# Substitutions in a nanobody modelled against a DUF7508 domain

The target was a bacterial DUF7508 domain-containing protein, possibly represented here by a single domain, and the binder was a nanobody (VHH).

Target sequence: MGKMSKKLRATDSNVEKVPNTSGVYILNRGDKSKYVGSAGAGNLQNRIEQQLDEKRGITSFQYRKTGSEKEARALEKKYRDRINPEQKRI

Starting nanobody sequence: EVQLVESGGGLVQPGGSLRLSCAASDYTGKIYNMGWYRQAPGKGREFVAAISRYGSTSYADSVKGRFTISRDNSKNTVYLQMNSLRAEDTAVYYCAAFVYGSSGYEYWGQGTQVTVSS

This is the structural model for those sequences.
């Protein structure tokens, strides 16, 4: 299914290039990965856009498209476990 | 509260065509994405097609090449042109929208029945 993208600056131009499929994403503040999330089919692009609108100080993002929402959720868990992001889920 | 109204469903023979429409109204925020999902009896709701506010489209593998989603930005209306319809396309088709300021809320229409039968 490919691999996680390089860090892309959090700009409208870069969001527009994200495929609108299912997938997993990472949001970064500077050089620290803060949030990991996933999206079902047809929602990867809009979920990233929504997150950038709602969260302050996100400087870049990464994504990896997947063939299904189930695969995206599984990858979300793996990246969250590996990255151990500092944000609270509460 | 966002209201989504679907239309265009009906009964059609195999190989035929239908055009579904979905109009969004009563919204106060940015609509990130609109799309179509379907649910056949006894099955879960499955993704069909979506179009972002940038015009980027996505399709389920089962409908690629047969269905085309489009959007009229001035009306916040999406269309699903369904060609070469097959019996397995029979389902209730739901319009969906994702709206800014709703914390990622999905809004769904009431659904429109599409039946492909001889």
């Amino acid at each position: 299914m490919g691999k996680m993208s390089k860090k892309l600056r959090a700009t409208d131009s870069n969001v527009e290039k994200v495929p609108n499929t299912s997938g997993v994403y990472i949001l970064n503040r500077g050089d620290k990965s803060k949030y990991v999330g996933s999206a079902g089919a047809g929602n990867l692009q809009n979920r990233i856009e929504q997150q950038l609108d709602e969260k302050r100080g996100i400087t870049s993002f990464q994504y990896r498209k997947t063939g299904s929402e189930k695969e995206a959720r599984a990858l979300e868990k793996k990246y969250r476990d590996r990255i151990n992001p500092e944000q609270k889920r509460i | 509260e966002v209201q989504l109204v679907e239309s265009g469903g009906g009964l059609v023979q195999p190989g035929g065509s239908l055009r579904l429409s979905c109009a969004a109204s009563d919204y106060t925020g940015k609509i990130y994405n609109m799309g179509w999902y379907r649910q056949a009896p006894g099955k879960g709701r499955e993704f069909v097609a979506a179009i972002s506010r940038y015009g980027s489209t996505s399709y389920a593998d089962s409908v690629k090449g047969r269905f085309t989603i489009s959007r009229d930005n001035s009306k916040n209306t999406v269309y699903l042109q369904m060609n070469s319809l097959r019996a397995e396309d029979t389902a209730v088709y739901y319009c969906a929208a994702f709206v800014y300021g709703s914390s990622g809320y999905e809004y769904w229409g009431q659904g429109t029945q599409v039946t492909v039968s001889s």

The target site was largely polar. It comprised helical residues Asp12, Val15, Glu16, Gln45, Asn46, Arg47, Glu49, Gln50, Asp53 and Glu54, together with loop residues Asn20, Thr21, Ala41, Gly42 and Asn43. Residues were numbered sequentially along each chain, not by an antibody scheme.

All structures and binding outcomes were computed, not measured. Each candidate was built on and compared with the working design, the best sequence up to that point.

## 1. Tyr32Arg

The Tyr32Arg variant, altered in CDR1, showed poorer predicted binding. Arginine replaced an aromatic ring with a flexible, positively charged side chain. Neither this candidate nor the starting nanobody could be placed confidently on the target, so no contact explained the difference.

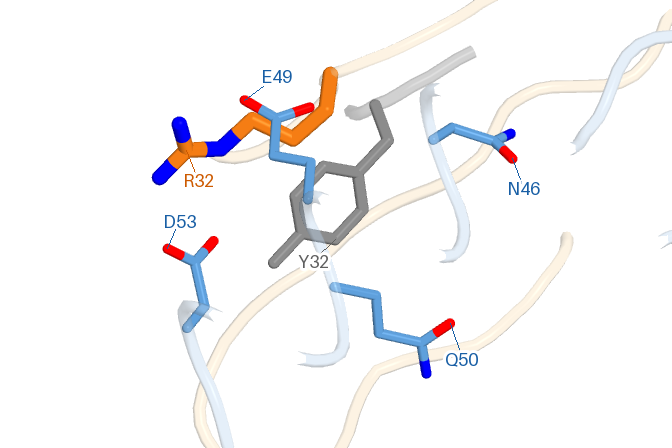
Tyr32Arg with target Asn46, Glu49, Gln50 and Asp53; close-ups show the old side chain in gray, the new in orange and target residues in blue. Throughout, dashed lines are the polar contacts of just the one model drawn; the description keeps to bonds found in a majority of the models.

## 2. Tyr54Asn

Tyr54Asn, in CDR2, amounted to a predicted loss for binding. The small amide offered much less packing surface than tyrosine, but without a reliable pose this remained only a possible cause.

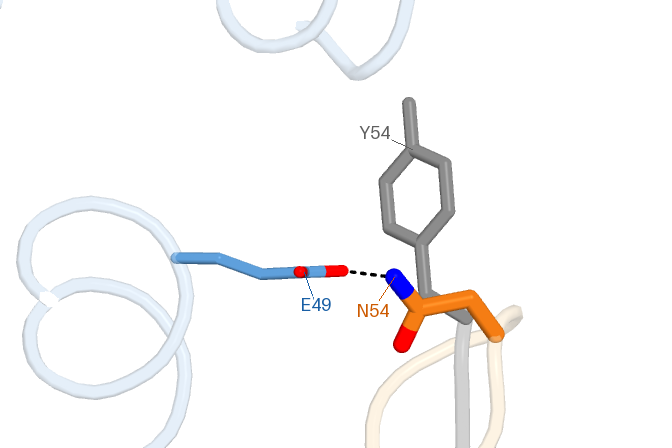
Tyr54Asn with target Glu49, the old binder laid onto the new pose.

## 3. Asn33Tyr

When Asn33Tyr was introduced into CDR1, the computed verdict was impaired binding. A compact hydrogen-bond donor and acceptor gave way to a bulky ring. The binding mode stayed uncertain, and Asn33 was retained.

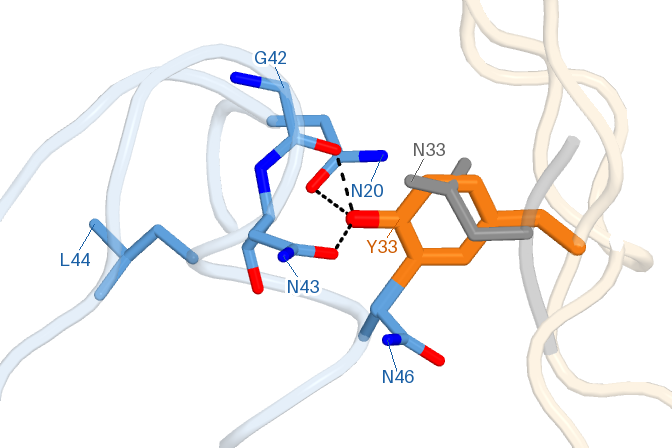
Asn33Tyr with target Asn20, Gly42, Asn43, Leu44 and Asn46.

## 4. Tyr32Thr and Tyr54Asn

In this binder, Tyr32Thr with Tyr54Asn reduced predicted binding. CDR1 and CDR2 each lost an aromatic ring, and no dependable pose emerged. Because Tyr54Asn had been unfavorable alone, the result said little about threonine at position 32.

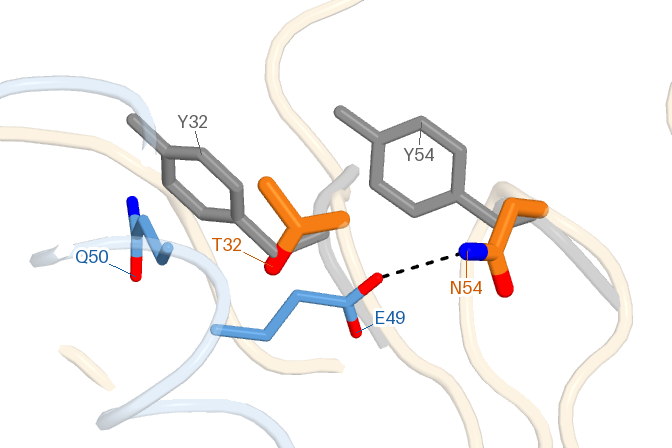
Tyr32Thr and Tyr54Asn with target Glu49 and Gln50, the old binder laid onto the new pose.

## 5. Tyr54Asp

For Tyr54Asp, the predicted binding outlook was negative. Aspartate removed the ring and added negative charge to a binder directed at an acidic site. Either might have mattered, but the pose was too uncertain to tell.

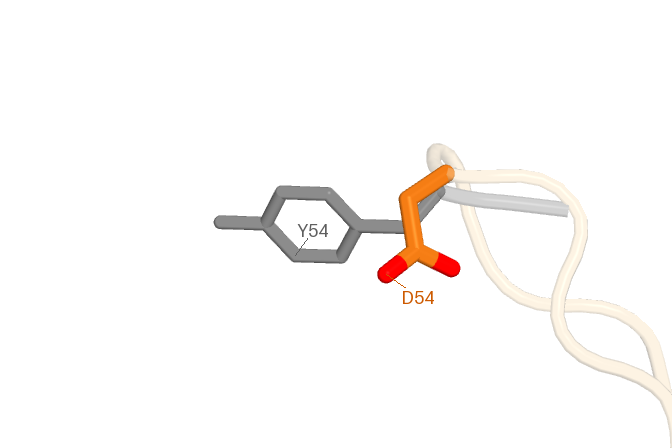
Tyr54Asp, the old binder laid onto the new pose, with no target residue close enough to draw.

## 6. Tyr32Arg and Gly104Ile

According to the prediction, Tyr32Arg with Gly104Ile made the binder worse at holding the target. A branched hydrophobic residue replacing a flexible CDR3 glycine thus failed to offset the arginine substitution. No trustworthy contacts were available to interpret.

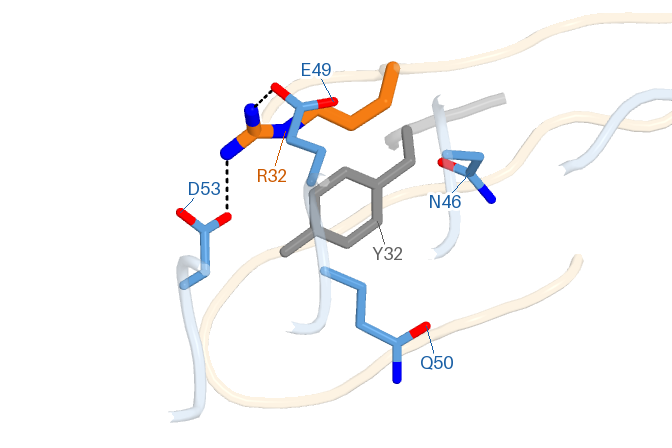
Tyr32Arg with target Asn46, Glu49, Gln50 and Asp53.

## 7. Ala50Asn and Arg53Lys

The variant carrying Ala50Asn and Arg53Lys showed poorer predicted binding. These CDR2 substitutions made position 50 larger and more polar while leaving position 53 long and cationic. The pose remained unresolved, their effects could not be separated, and the starting sequence stayed the working design.

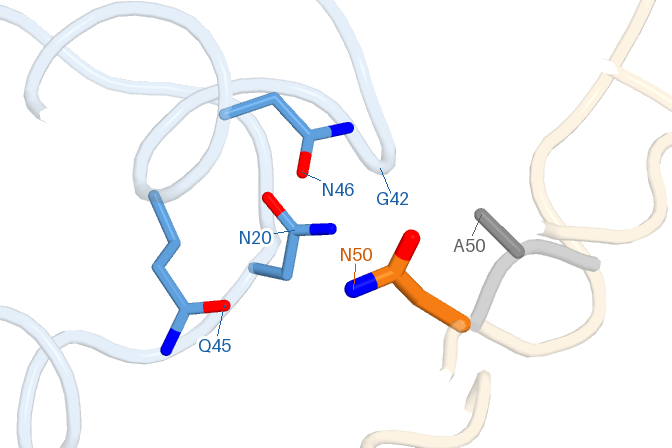
Ala50Asn with target Asn20, Gly42, Gln45 and Asn46.

## 8. Arg53Ser

Arg53Ser represented a large predicted gain for binding. With arginine at this CDR2 position the complex had lacked a confident pose; with serine it acquired one, in which Ser53 hydrogen-bonded to target Glu49.

Charge alone would have favored arginine beside a glutamate. The result instead suggested limited room, where a short hydroxyl side chain could reach the carboxylate and still let CDR2 sit against the helix. Arg53Ser was carried into the working design.

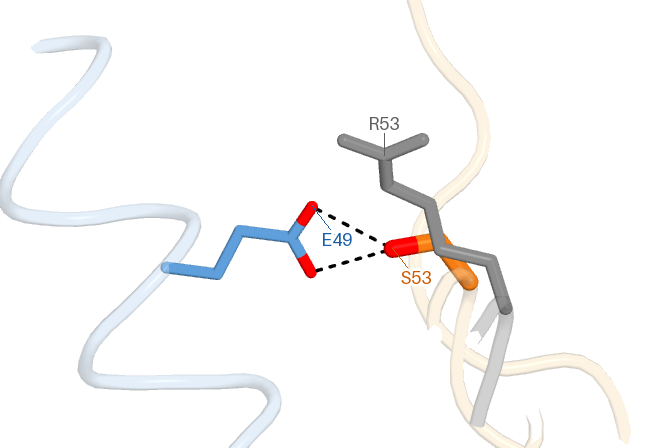
Arg53Ser with target Glu49.

## 9. Phe98Thr and Tyr100Lys

With Phe98Thr and Tyr100Lys introduced into CDR3, the computed verdict was improved binding. Phe98 had rested against target Asn46, Arg47 and Gln50, whereas Thr98 formed a hydrogen bond to Asn46. Tyr100 had lain against target Asp53 and Glu54, but Lys100 made no persistent contact despite its complementary charge.

Elsewhere, binder Ala50 gained packing against target Gly42. The binder lost a salt bridge from Lys30 to Asp53, along with hydrogen bonds from its Gly101 and Ser102 backbones to Glu54 and Gln50, respectively. A better fit around target Gly42 and Asn46 may have outweighed these losses, although this comparison credited neither substitution individually. Both entered the working design.

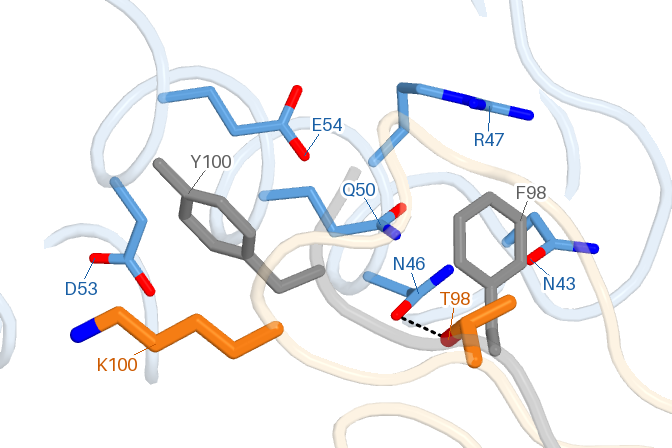
Phe98Thr and Tyr100Lys with target Asn43, Asn46, Arg47, Gln50, Asp53 and Glu54.

## 10. Tyr54Lys and Ser103Tyr

In this binder, Tyr54Lys with Ser103Tyr lowered predicted binding. Tyr54 had hydrogen-bonded to target Asp12 and packed against Val15, Glu16, Gln45 and Glu49. Lys54 kept those packing partners and formed salt bridges with Asp12 and Glu49. In CDR3, the Ser103 backbone had hydrogen-bonded to target Glu54, which Tyr103 only grazed.

Binder Lys30 regained its salt bridge to target Asp53, while binder Ser56 lost a hydrogen bond to Gln45. The added ion pairs gave no net benefit, possibly because exposed charges surrender favorable hydration when they pair. Neither substitution was tested alone, and neither was kept.

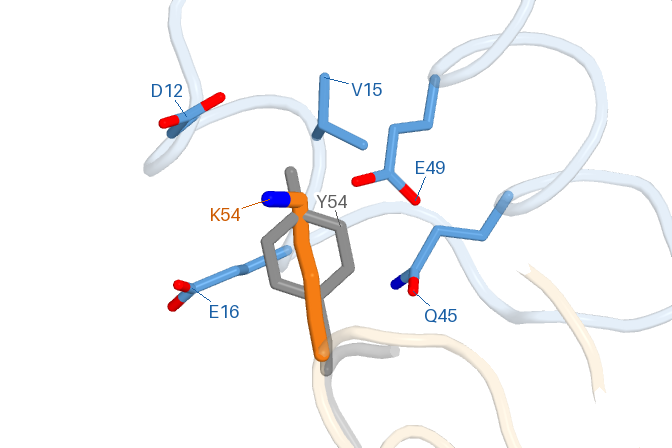
Tyr54Lys with target Asp12, Val15, Glu16, Gln45 and Glu49.

## 11. Tyr54Phe

For Tyr54Phe, the predicted binding outlook was essentially neutral. Phenylalanine lost the hydrogen bond to target Asp12 but packed against it, as well as against Val15, Glu16, Gln45 and Glu49. This implied that the ring supplied most of the position's value and the hydroxyl little. The working design retained tyrosine.

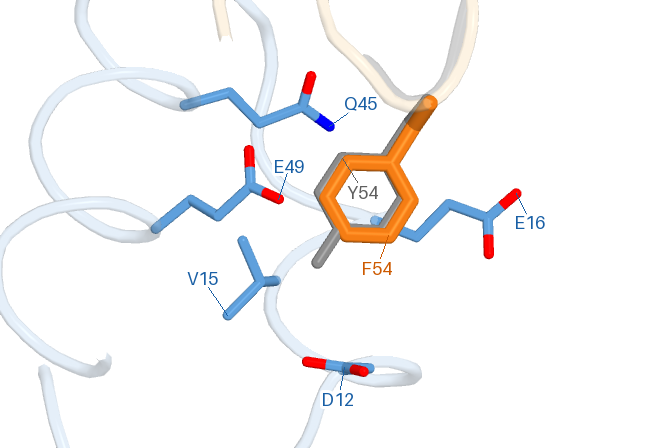
Tyr54Phe with target Asp12, Val15, Glu16, Gln45 and Glu49.

## 12. Tyr54Phe and Thr98Phe

According to the prediction, Tyr54Phe with Thr98Phe left the binder far worse at holding the target. Phe54 made the same contacts as in the preceding candidate. Phe98 lost threonine's hydrogen bond to target Asn46 and only brushed Asn46 and Arg47, and the backbone of binder Asn33 also lost its hydrogen bond to Asn46.

Since Tyr54Phe alone had been neutral, the decline pointed to Thr98Phe. The bulky ring, with no hydrogen-bonding group, probably disturbed the polar network around Asn46. The pair was discarded.

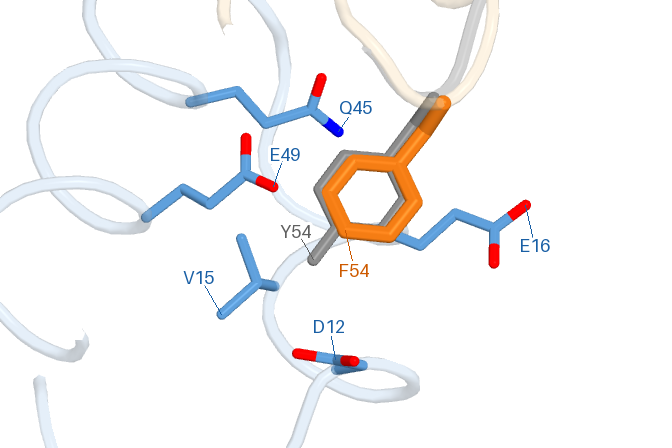
Tyr54Phe with target Asp12, Val15, Glu16, Gln45 and Glu49.

## 13. Ser103Gly

The Ser103Gly variant showed roughly unchanged predicted binding. The backbone hydrogen bond from this CDR3 position to target Glu54 gave way to a marginal contact. That bond therefore appeared to contribute little, as might be expected at the edge of a site. Ser103 remained in the working design.

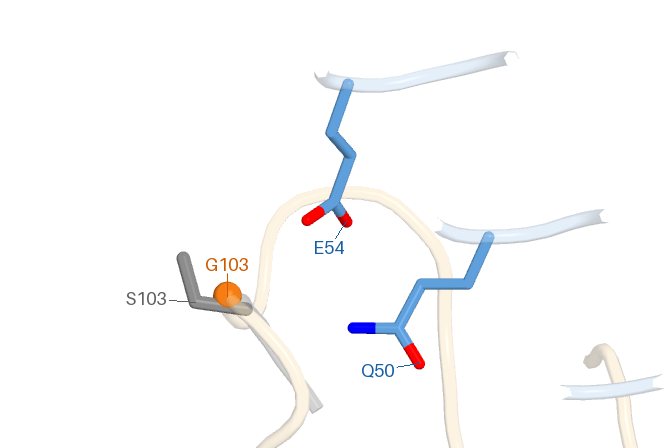
Ser103Gly with target Gln50 and Glu54.

## 14. Tyr54Pro

Tyr54Pro amounted to a large predicted loss for binding. Tyrosine had bonded to target Asp12 and covered Val15, Glu16, Gln45 and Glu49, whereas the proline variant could not be placed with confidence. Proline removed the aromatic surface, restricted the backbone and eliminated its amide hydrogen, any of which could have unsettled CDR2. It was not adopted.

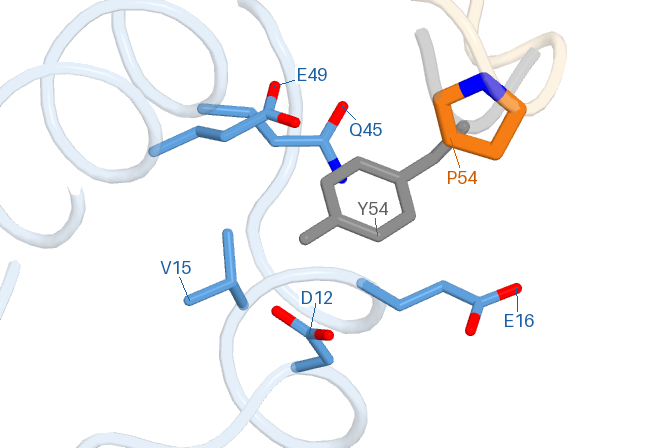
Tyr54Pro with target Asp12, Val15, Glu16, Gln45 and Glu49, the variant laid onto the earlier design's pose.

## 15. Ser53Lys

When Ser53Lys was introduced, the computed verdict was severely impaired binding. Serine had hydrogen-bonded to target Glu49, but with lysine the complex had no reliable pose. This echoed the original arginine and supported the inference that a long cationic side chain did not fit here, even beside an acidic residue. Ser53 was retained.

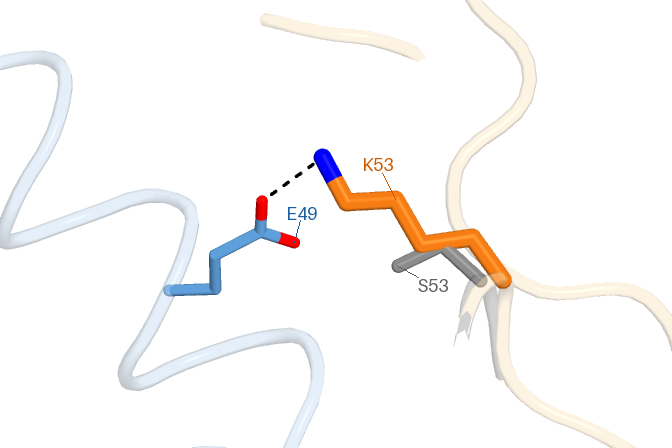
Ser53Lys with target Glu49.

## 16. Thr98Ser and Glu106Phe

In this binder, Thr98Ser with Glu106Phe boosted predicted binding. Ser98 preserved the hydrogen bond to target Asn46 without threonine's methyl group. Further along CDR3, Glu106 had made no lasting target contact, and Phe106 touched Asn43 only lightly.

These small contact changes did not explain the gain. Less bulk at position 98 or the removal of a negative charge may have helped, but neither substitution was isolated. Both were carried forward.

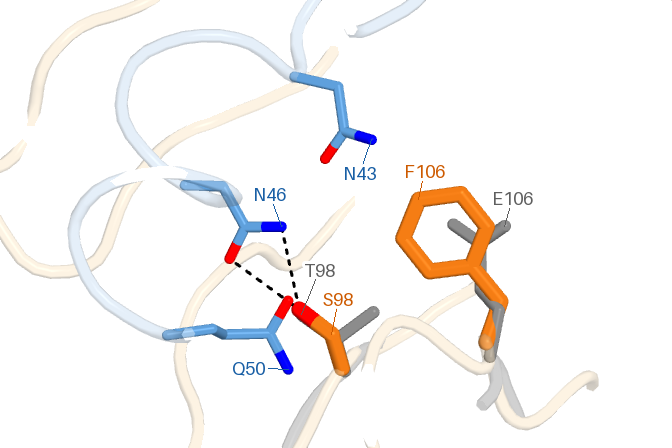
Thr98Ser and Glu106Phe with target Asn43, Asn46 and Gln50.

## The final design

The last candidate was the best overall, with a confidently modelled interface and far better predicted binding than the start. Its net substitutions were Arg53Ser, Phe98Ser, Tyr100Lys and Glu106Phe.

Final nanobody sequence: EVQLVESGGGLVQPGGSLRLSCAASDYTGKIYNMGWYRQAPGKGREFVAAISSYGSTSYADSVKGRFTISRDNSKNTVYLQMNSLRAEDTAVYYCAASVKGSSGYFYWGQGTQVTVSS

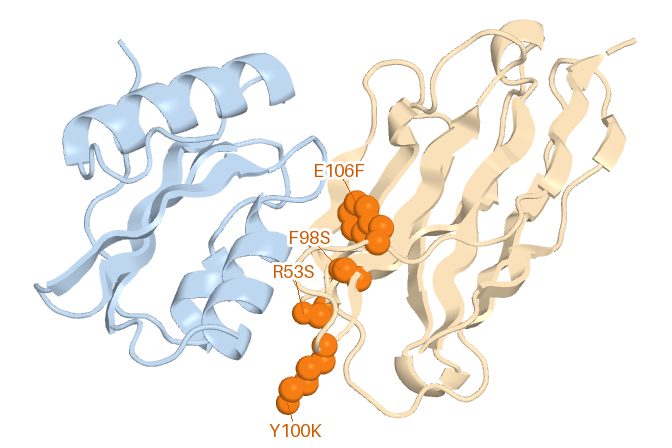
The final complex, with the target in pale blue, the binder in pale orange and side chains differing from the start as orange spheres.

## What the predictions favored at this site

The predictions favored short polar side chains facing the target's Gln45–Gln50 helical stretch. Binder Ser53 hydrogen-bonded to Glu49, Ser98 to Asn46, Ser52 and Ser56 to Gln45, and Ser102 to Gln50. The evidence was strongest for serine at position 53 and a small hydroxyl residue at 98. Binder Asn33 linked target Asn20, Gly42, Asn43 and Asn46, while Ser58 bonded to the Asn20 backbone.

Aromatic residues were favored alongside this network. Position 54 accepted tyrosine or phenylalanine against target Val15, Glu16, Gln45 and Glu49. Binder Tyr32 packed against Glu49, Gln50 and Asp53 and hydrogen-bonded to Asp53. Framework Phe47 covered target Ala41 and Gly42, with binder Ala50 also meeting Gly42.

The models argued most clearly against arginine or lysine at 53, proline at 54 and phenylalanine at 98. Less certainly, because the poses were unresolved, they disfavored arginine at 32, tyrosine at 33, and asparagine or aspartate at 54. Although binder Lys30 formed a salt bridge with target Glu49 in the final model, the site's acidity did not make added positive charge a dependable gain. The predictions favored close fit, well-placed hydrogen bonds and retained aromatic packing.